Single substitutions in a nanobody modeled against CutA1

The starting design is a nanobody (VHH) that sits against a largely helical surface of its target, the CutA1 divalent ion tolerance protein from Desulfovibrionaceae. The structures described here, like every gain, loss or lack of change in binding, are computed estimates rather than measurements.

Target sequence: MSVTLVYITAGDAQEAREIGAELVMRHLAACVNIFDKMESMYWWEGEIKTASEVVLIAKTSPELVGKLTEAVKNLHSYDCPCVVALESKEGNEEFFKWVHSHTS

Starting nanobody: QVQLQESGGGLVQPGGSLRLSCAASGFTFSRYIESWVRQAPGEGREWVSDIISRTGSTYYADSVKGRFTIARDNVKNTLYLLMDSLKSDDTAVYYCARVSLEVDETPVSTYWGQGTQVTVSS

Co-folded model of the target and the binder:
Amino acid sequence: MSVTLVYITAGDAQEAREIGAELVMRHLAACVNIFDKMESMYWWEGEIKTASEVVLIAKTSPELVGKLTEAVKNLHSYDCPCVVALESKEGNEEFFKWVHSHTS
Amino acid sequence: QVQLQESGGGLVQPGGSLRLSCAASGFTFSRYIESWVRQAPGEGREWVSDIISRTGSTYYADSVKGRFTIARDNVKNTLYLLMDSLKSDDTAVYYCARVSLEVDETPVSTYWGQGTQVTVSS
Repeated sequence: MSVTLVYITAGDAQEAREIGAELVMRHLAACVNIFDKMESMYWWEGEIKTASEVVLIAKTSPELVGKLTEAVKNLHSYDCPCVVALESKEGNEEFFKWVHSHTS
Repeated sequence: QVQLQESGGGLVQPGGSLRLSCAASGFTFSRYIESWVRQAPGEGREWVSDIISRTGSTYYADSVKGRFTIARDNVKNTLYLLMDSLKSDDTAVYYCARVSLEVDETPVSTYWGQGTQVTVSS
């Protein structure tokens, strides 16, 4: 049994809290970590630009990544939000069991 | 203090309809999610539907899509669940909940009603 971490960015703290609460309430994630003060840096139209954003990391069962991704896309204000799944190889099995018990 | 009170449950035949109501009072925060959650005997709580206060966006569990409709009357501060085409599997205690989304609240607060029984005769 494994756990998938899903890296999500949101435009502000309010949106992050909405997405996080929905994922937990729907049992699409067992928990979500929200990191409020993040600075993105990227190329845009020939310049390096920055933006203030929020990071969410959701912990879920691998089989729910599809449903979680669709939920985030429907909740998110961006047309193409950052939602990237990272599979775990090993970890604390009791925590993994806890995640599976709280996901649908 | 804050209160959520469900009503409208009862005994209904398969294929029947019910409208559940959840009257809210005492809440001061303006950003929240309102949800319906149900619990059958011996089971855990199952998320049914919710609505986001800021956007009005609605979402449904696969098990109820096309049969249930969530709606809100902002004047009465009342949440509704319109249930059509009821099945025996829908038998449960239905709870309404309100989850605060205020960013300056830590921890996030969830408020629950007392529940209303829905029984679909077999």

Residues are numbered sequentially along each chain, not by an antibody scheme. In CDR1, R31 hydrogen-bonds to target Q14 and I33 rests on target E22. In CDR2, D50 and I52 also meet E22, R54 forms a salt bridge with target E18, and Y59 lies against target R26 and L75 while hydrogen-bonding to the N74 backbone. In CDR3, V99 touches target M25, and L101, V103 and E105 use their backbones to hydrogen-bond to target Q14 or R17. From the framework, W47 covers target M25 and R26, and D62 pairs with target K67.

Each variant makes one substitution in the parent sequence, the best nanobody so far, and replaces it only if predicted to bind better.

I52Y puts a tyrosine in place of the CDR2 isoleucine that rests on target E22. Taken alone, this variant is predicted to bind less tightly than the parent sequence. It cannot be placed reliably on the target, so its contacts are unknown. The aromatic ring may be too large for the space beside the helix.

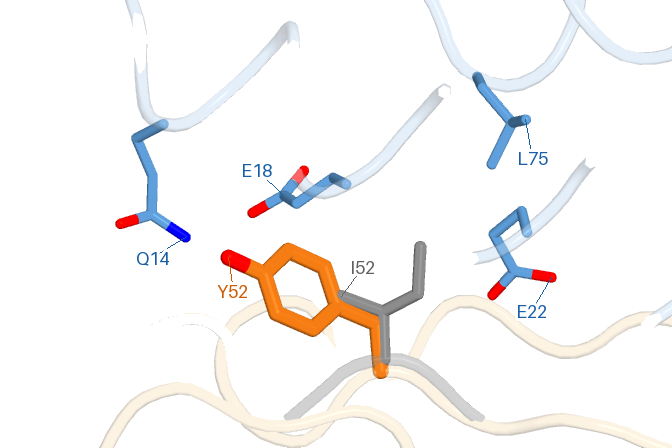
I52Y, laid onto the earlier design's pose near target Q14, E18, E22 and L75, with the old side chain gray, the new one orange and target residues blue. In every panel, a dashed line is a polar contact in that particular model; a bond that most other predictions lack is treated as absent in the text.

R31S shortens the CDR1 arginine that lies against target Q14 and hydrogen-bonds to it. The computed consequence is that binding improves. S31 only grazes Q14, but binder I52 now meets target E18 and binder R54 reaches Q14. The hydrogen bond from Y59 to target N74 is lost, as is the contact of V103 with target A13. Removing the long side chain may let CDR2 settle more favorably against the helix. R31S is carried forward.

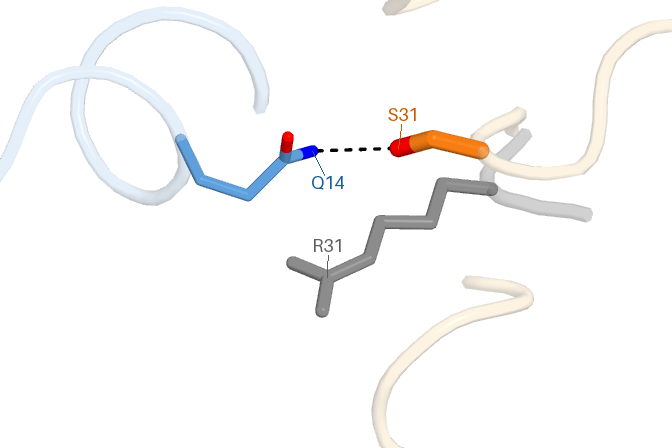
R31S, shown with target Q14.

Y59L exchanges the CDR2 tyrosine lying against target R26 and L75 for a branched aliphatic residue. Modeling suggests that the binder loses much of its affinity. No dependable binding arrangement emerges. Hydrophobic character alone seems insufficient to make a residue suit this site, although the contacts do not show why.

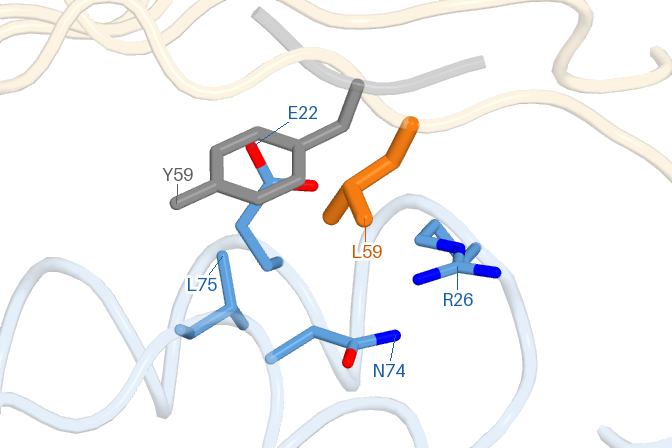
Y59L, shown with target E22, R26, N74 and L75.

I52Y is now made in the parent sequence carrying R31S, where the isoleucine contacts target E18. In this setting it is predicted to make the nanobody bind far worse. Once more the variant has no reliable placement. A loss in both backgrounds supports the inference that there is too little room for tyrosine here.

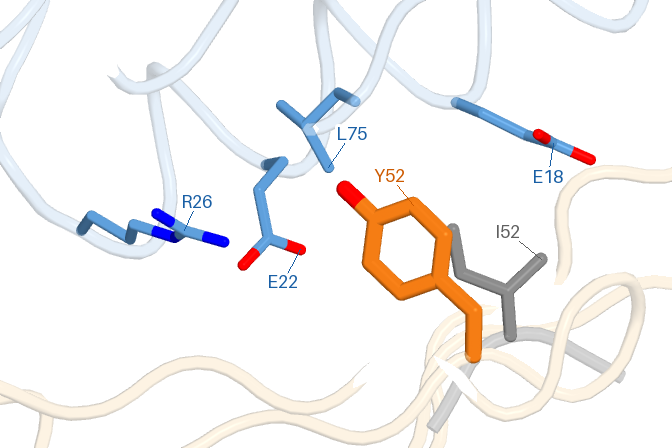
I52Y, shown with target E18, E22, R26 and L75.

Y59F removes only the hydroxyl from the ring that contacts target R26 and L75. Given this substitution, predicted binding stays about level. F59 keeps both contacts and also touches target N74. The hydroxyl appears dispensable, which fits its hydrogen bond already being absent in the parent sequence. Y59 is retained.

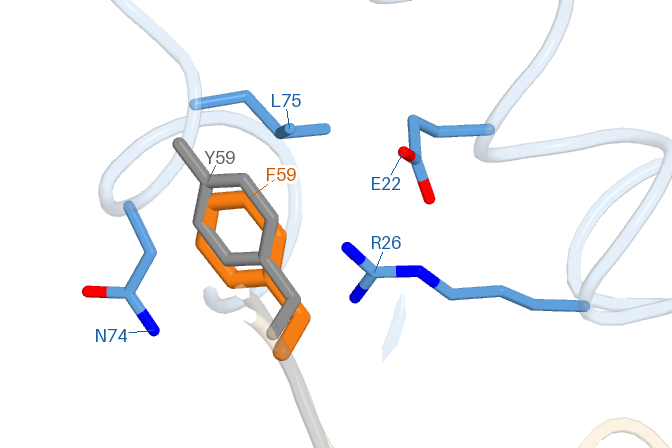
Y59F, shown with target E22, R26, N74 and L75.

R54Q places a neutral amide where the CDR2 arginine touches target Q14 and forms a salt bridge with target E18. On its own, the variant is expected to bind far less tightly than the parent sequence. Its position on the target is unresolved. Glutamine can form hydrogen bonds but is shorter and uncharged, so loss of the pairing with E18 is a likely cause.

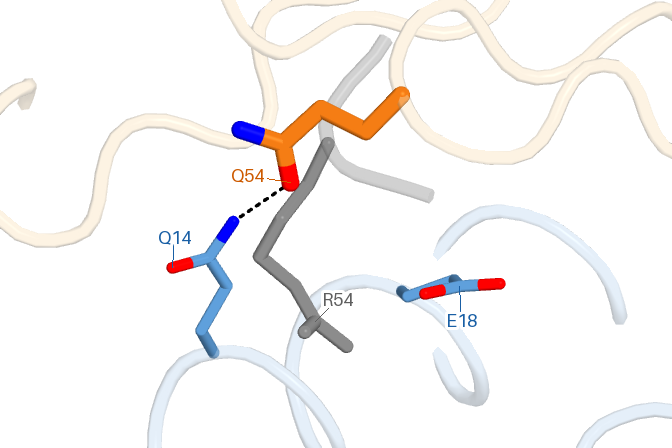
R54Q, shown with target Q14 and E18.

Y59A cuts the side chain facing target R26 and L75 back to a methyl group. The modeled result is that binding roughly holds, and the parent sequence is kept. A59 makes only glancing contact with R26. Elsewhere, binder I33, I52 and V103 gain contacts with target A21, E22 and A13, respectively, while V103 no longer rests on target R17. These adjustments may offset the missing ring, which does not appear essential.

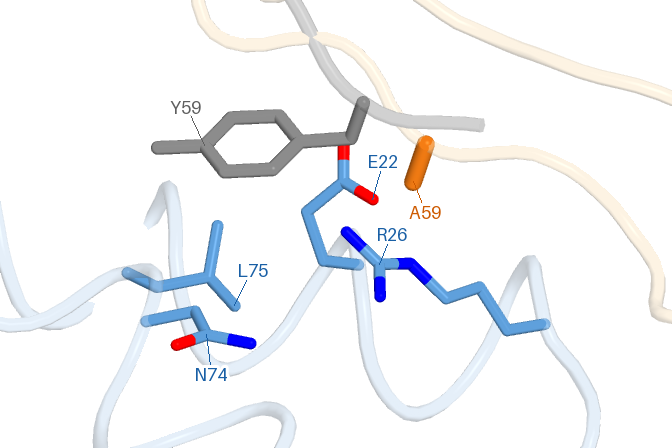
Y59A, shown with target E22, R26, N74 and L75.

V99Y enlarges the CDR3 valine that touches target M25. According to the modeling, the binder loses affinity. Y99 still contacts M25 but finds no additional partner. The ring may add bulk that is awkward to accommodate, though the contacts alone do not explain the decline.

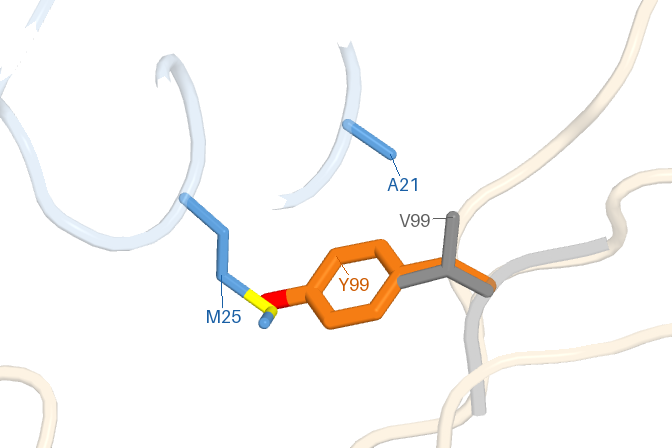
V99Y, shown with target A21 and M25.

Y59V replaces the tyrosine beside target R26 and L75 with a small residue that branches close to the backbone. This is computed to make the nanobody bind far worse, and no trustworthy complex is obtained. Since alanine is tolerated, loss of the ring is unlikely to be the whole cause. Valine and leucine may share a branched shape that fits poorly here.

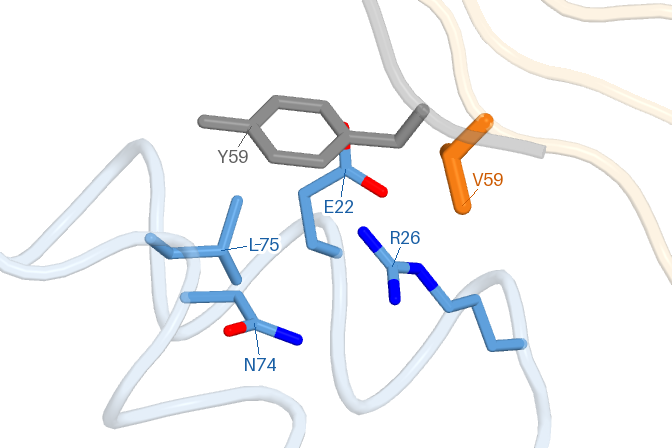
Y59V, shown with target E22, R26, N74 and L75.

V103W introduces a large indole at the CDR3 position that leans on target R17. With this substitution, expected binding remains about level. W103 keeps the R17 contact and extends to target I34, while framework R45 gains a backbone hydrogen bond to H27 in a target loop. There seems to be room for bulk, but the added contacts bring no clear benefit, and V103 stays.

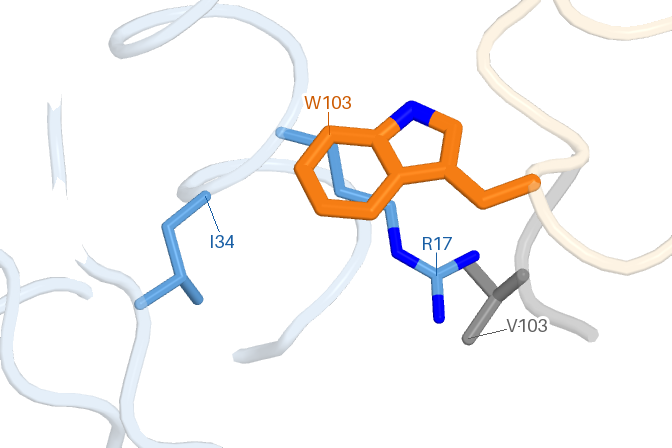
V103W, with the old binder laid onto the new pose, shown with target R17 and I34.

V103I adds a single carbon to the same valine next to target R17. Considered alone, the variant is predicted to bind about as tightly as the parent sequence and is not adopted. I103 touches target A13 as well as R17, and binder Y59 picks up target N74. Tolerance of both isoleucine and tryptophan suggests that side-chain size matters little here.

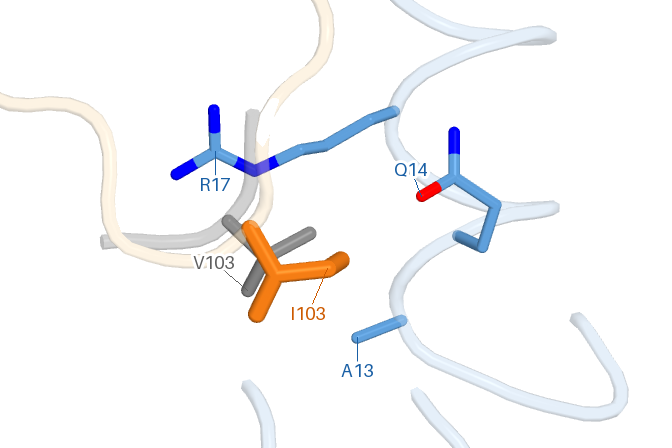
V103I, shown with target A13, Q14 and R17.

Y59I puts isoleucine in place of the ring contacting target R26 and L75. The predicted consequence is that binding worsens greatly. I59 still touches L75 but meets target E22 instead of R26. All three branched aliphatic residues thus fare badly where phenylalanine and alanine do not. Shape probably matters more than size, with a flat ring or a methyl group fitting where a branched chain disturbs the interface.

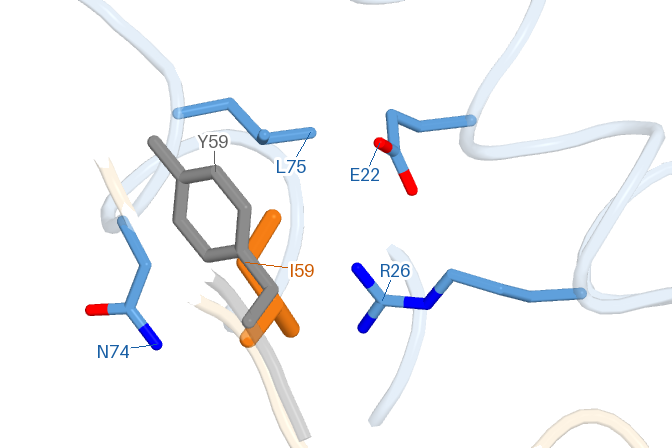
Y59I, shown with target E22, R26, N74 and L75.

D50T removes a CDR2 negative charge that sits close to the likewise negative target E22. Modeling indicates a large loss of affinity, and the variant has no well-defined position on the target. Relief of charge repulsion would ordinarily help, so the contacts do not account for this result. The aspartate might support the binder's local structure, or threonine might fit badly.

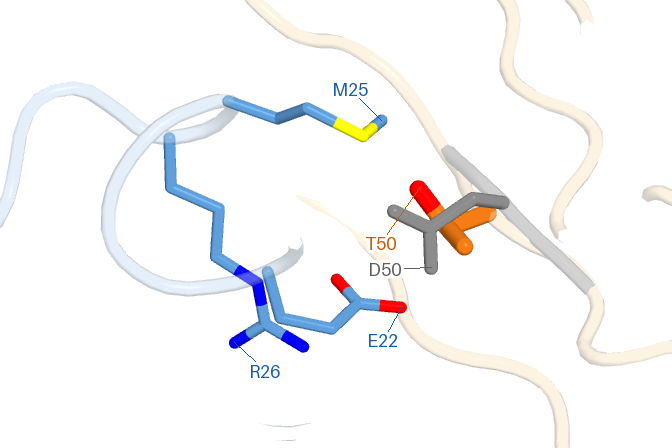
D50T, laid onto the earlier design's pose, shown with target E22, M25 and R26.

I33L moves the branch point of the CDR1 side chain resting on target E22 without changing its size. The substitution is predicted to make the nanobody bind better. L33 contacts target A21 as well as E22, and binder S35 takes over from V99 in touching target M25. Leucine, branching farther from the backbone, may fit this stretch of helix more closely. I33L joins R31S in the parent sequence.

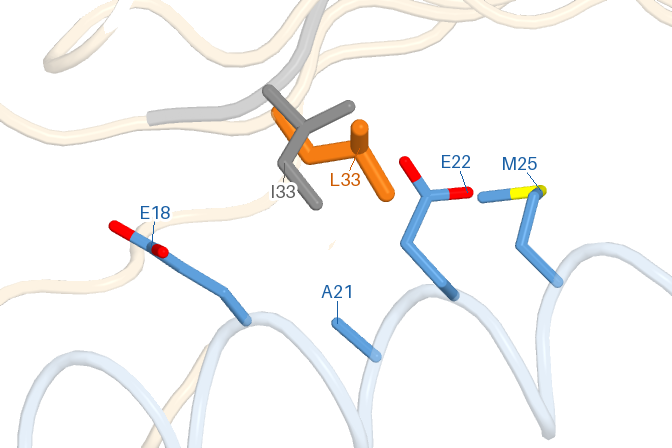
I33L, shown with target E18, A21, E22 and M25.

L33R brings a long, positively charged side chain to the position now touching target A21 and E22. Given this change, computed binding drops sharply. No credible placement is found, despite the possibility of a salt bridge with E22. The site probably favors nonpolar contact, and partly burying a charge there may cost more than pairing returns.

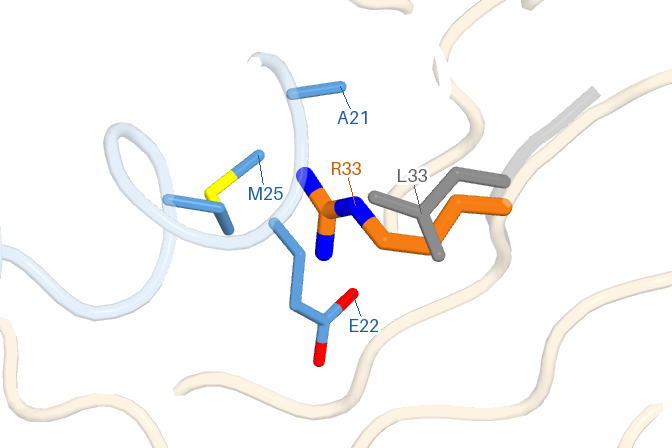
L33R, shown with target A21, E22 and M25.

E102D shortens a CDR3 glutamate that only brushes target R17, preserving its charge. By itself, the variant is expected to bind about as tightly as the parent sequence. D102 makes a backbone hydrogen bond to R17, but side-chain length appears to matter little at this peripheral position. E102 is kept.

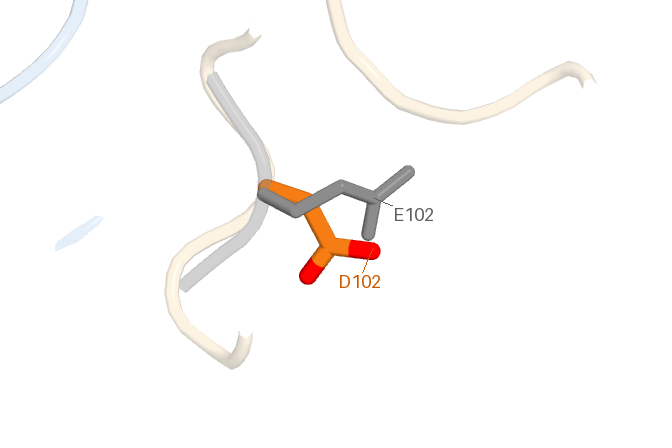
E102D, with no target residue close enough to be drawn.

L33K replaces the leucine against target A21 and E22 with a flexible chain ending in an amine. The modeled outcome is that binding worsens substantially. As with arginine, the binding arrangement is left uncertain. The two results suggest that a nearby glutamate is not enough to make this site suitable for a long cationic residue.

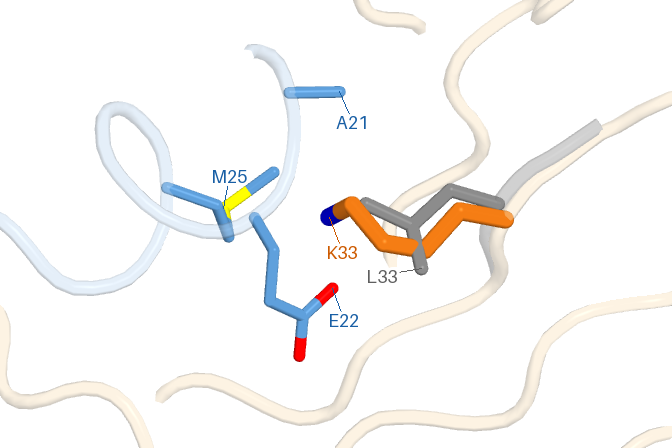
L33K, shown with target A21, E22 and M25.

L33A trims the same leucine, in contact with target A21 and E22, to a methyl group. Modeling suggests that the binder loses much of its affinity. A33 scarcely reaches E22. Binder I52 gains contact with that residue, and the contact with target M25 passes from S35 back to V99. Alanine probably leaves the site underfilled, implying a need for volume as well as nonpolar character.

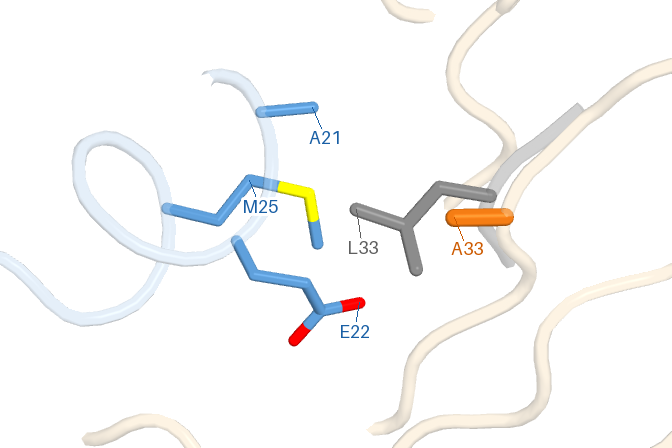
L33A, shown with target A21, E22 and M25.

The best design overall is R31S/I33L. It is predicted to bind far better than the starting nanobody, with moderate confidence in the modeled interface.

Final nanobody: QVQLQESGGGLVQPGGSLRLSCAASGFTFSSYLESWVRQAPGEGREWVSDIISRTGSTYYADSVKGRFTIARDNVKNTLYLLMDSLKSDDTAVYYCARVSLEVDETPVSTYWGQGTQVTVSS

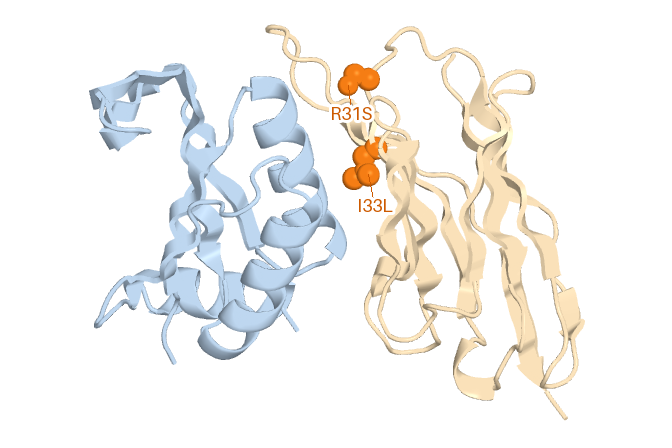
The whole final complex, with the target pale blue, the binder pale orange and the side chains changed by R31S/I33L as orange spheres.

For this target, the predictions favor a binder that fits closely along the helical surface from Q14 to R26. The clearest preferences are a medium-sized nonpolar residue at binder position 33, best met by leucine against target A21 and E22, and an arginine at 54 to pair with target E18. At 31, a small serine is preferred to arginine and hydrogen-bonds to target Q14 in the final model. Binder W47 and S35 meet target M25, and L101 lies against target R17 and E18, although these positions are untested. At 59, an aromatic ring beside target R26 and L75 is acceptable, as is alanine. Larger hydrophobic residues at 103 and a shorter acid at 102 make little difference.

The predictions disfavor tyrosine in place of the compact aliphatic residues at binder positions 52 and 99, branched aliphatic residues at 59, and long cationic or very small residues at 33. They also favor keeping R54 over glutamine and D50 over threonine, even though that aspartate sits near a like charge on the target.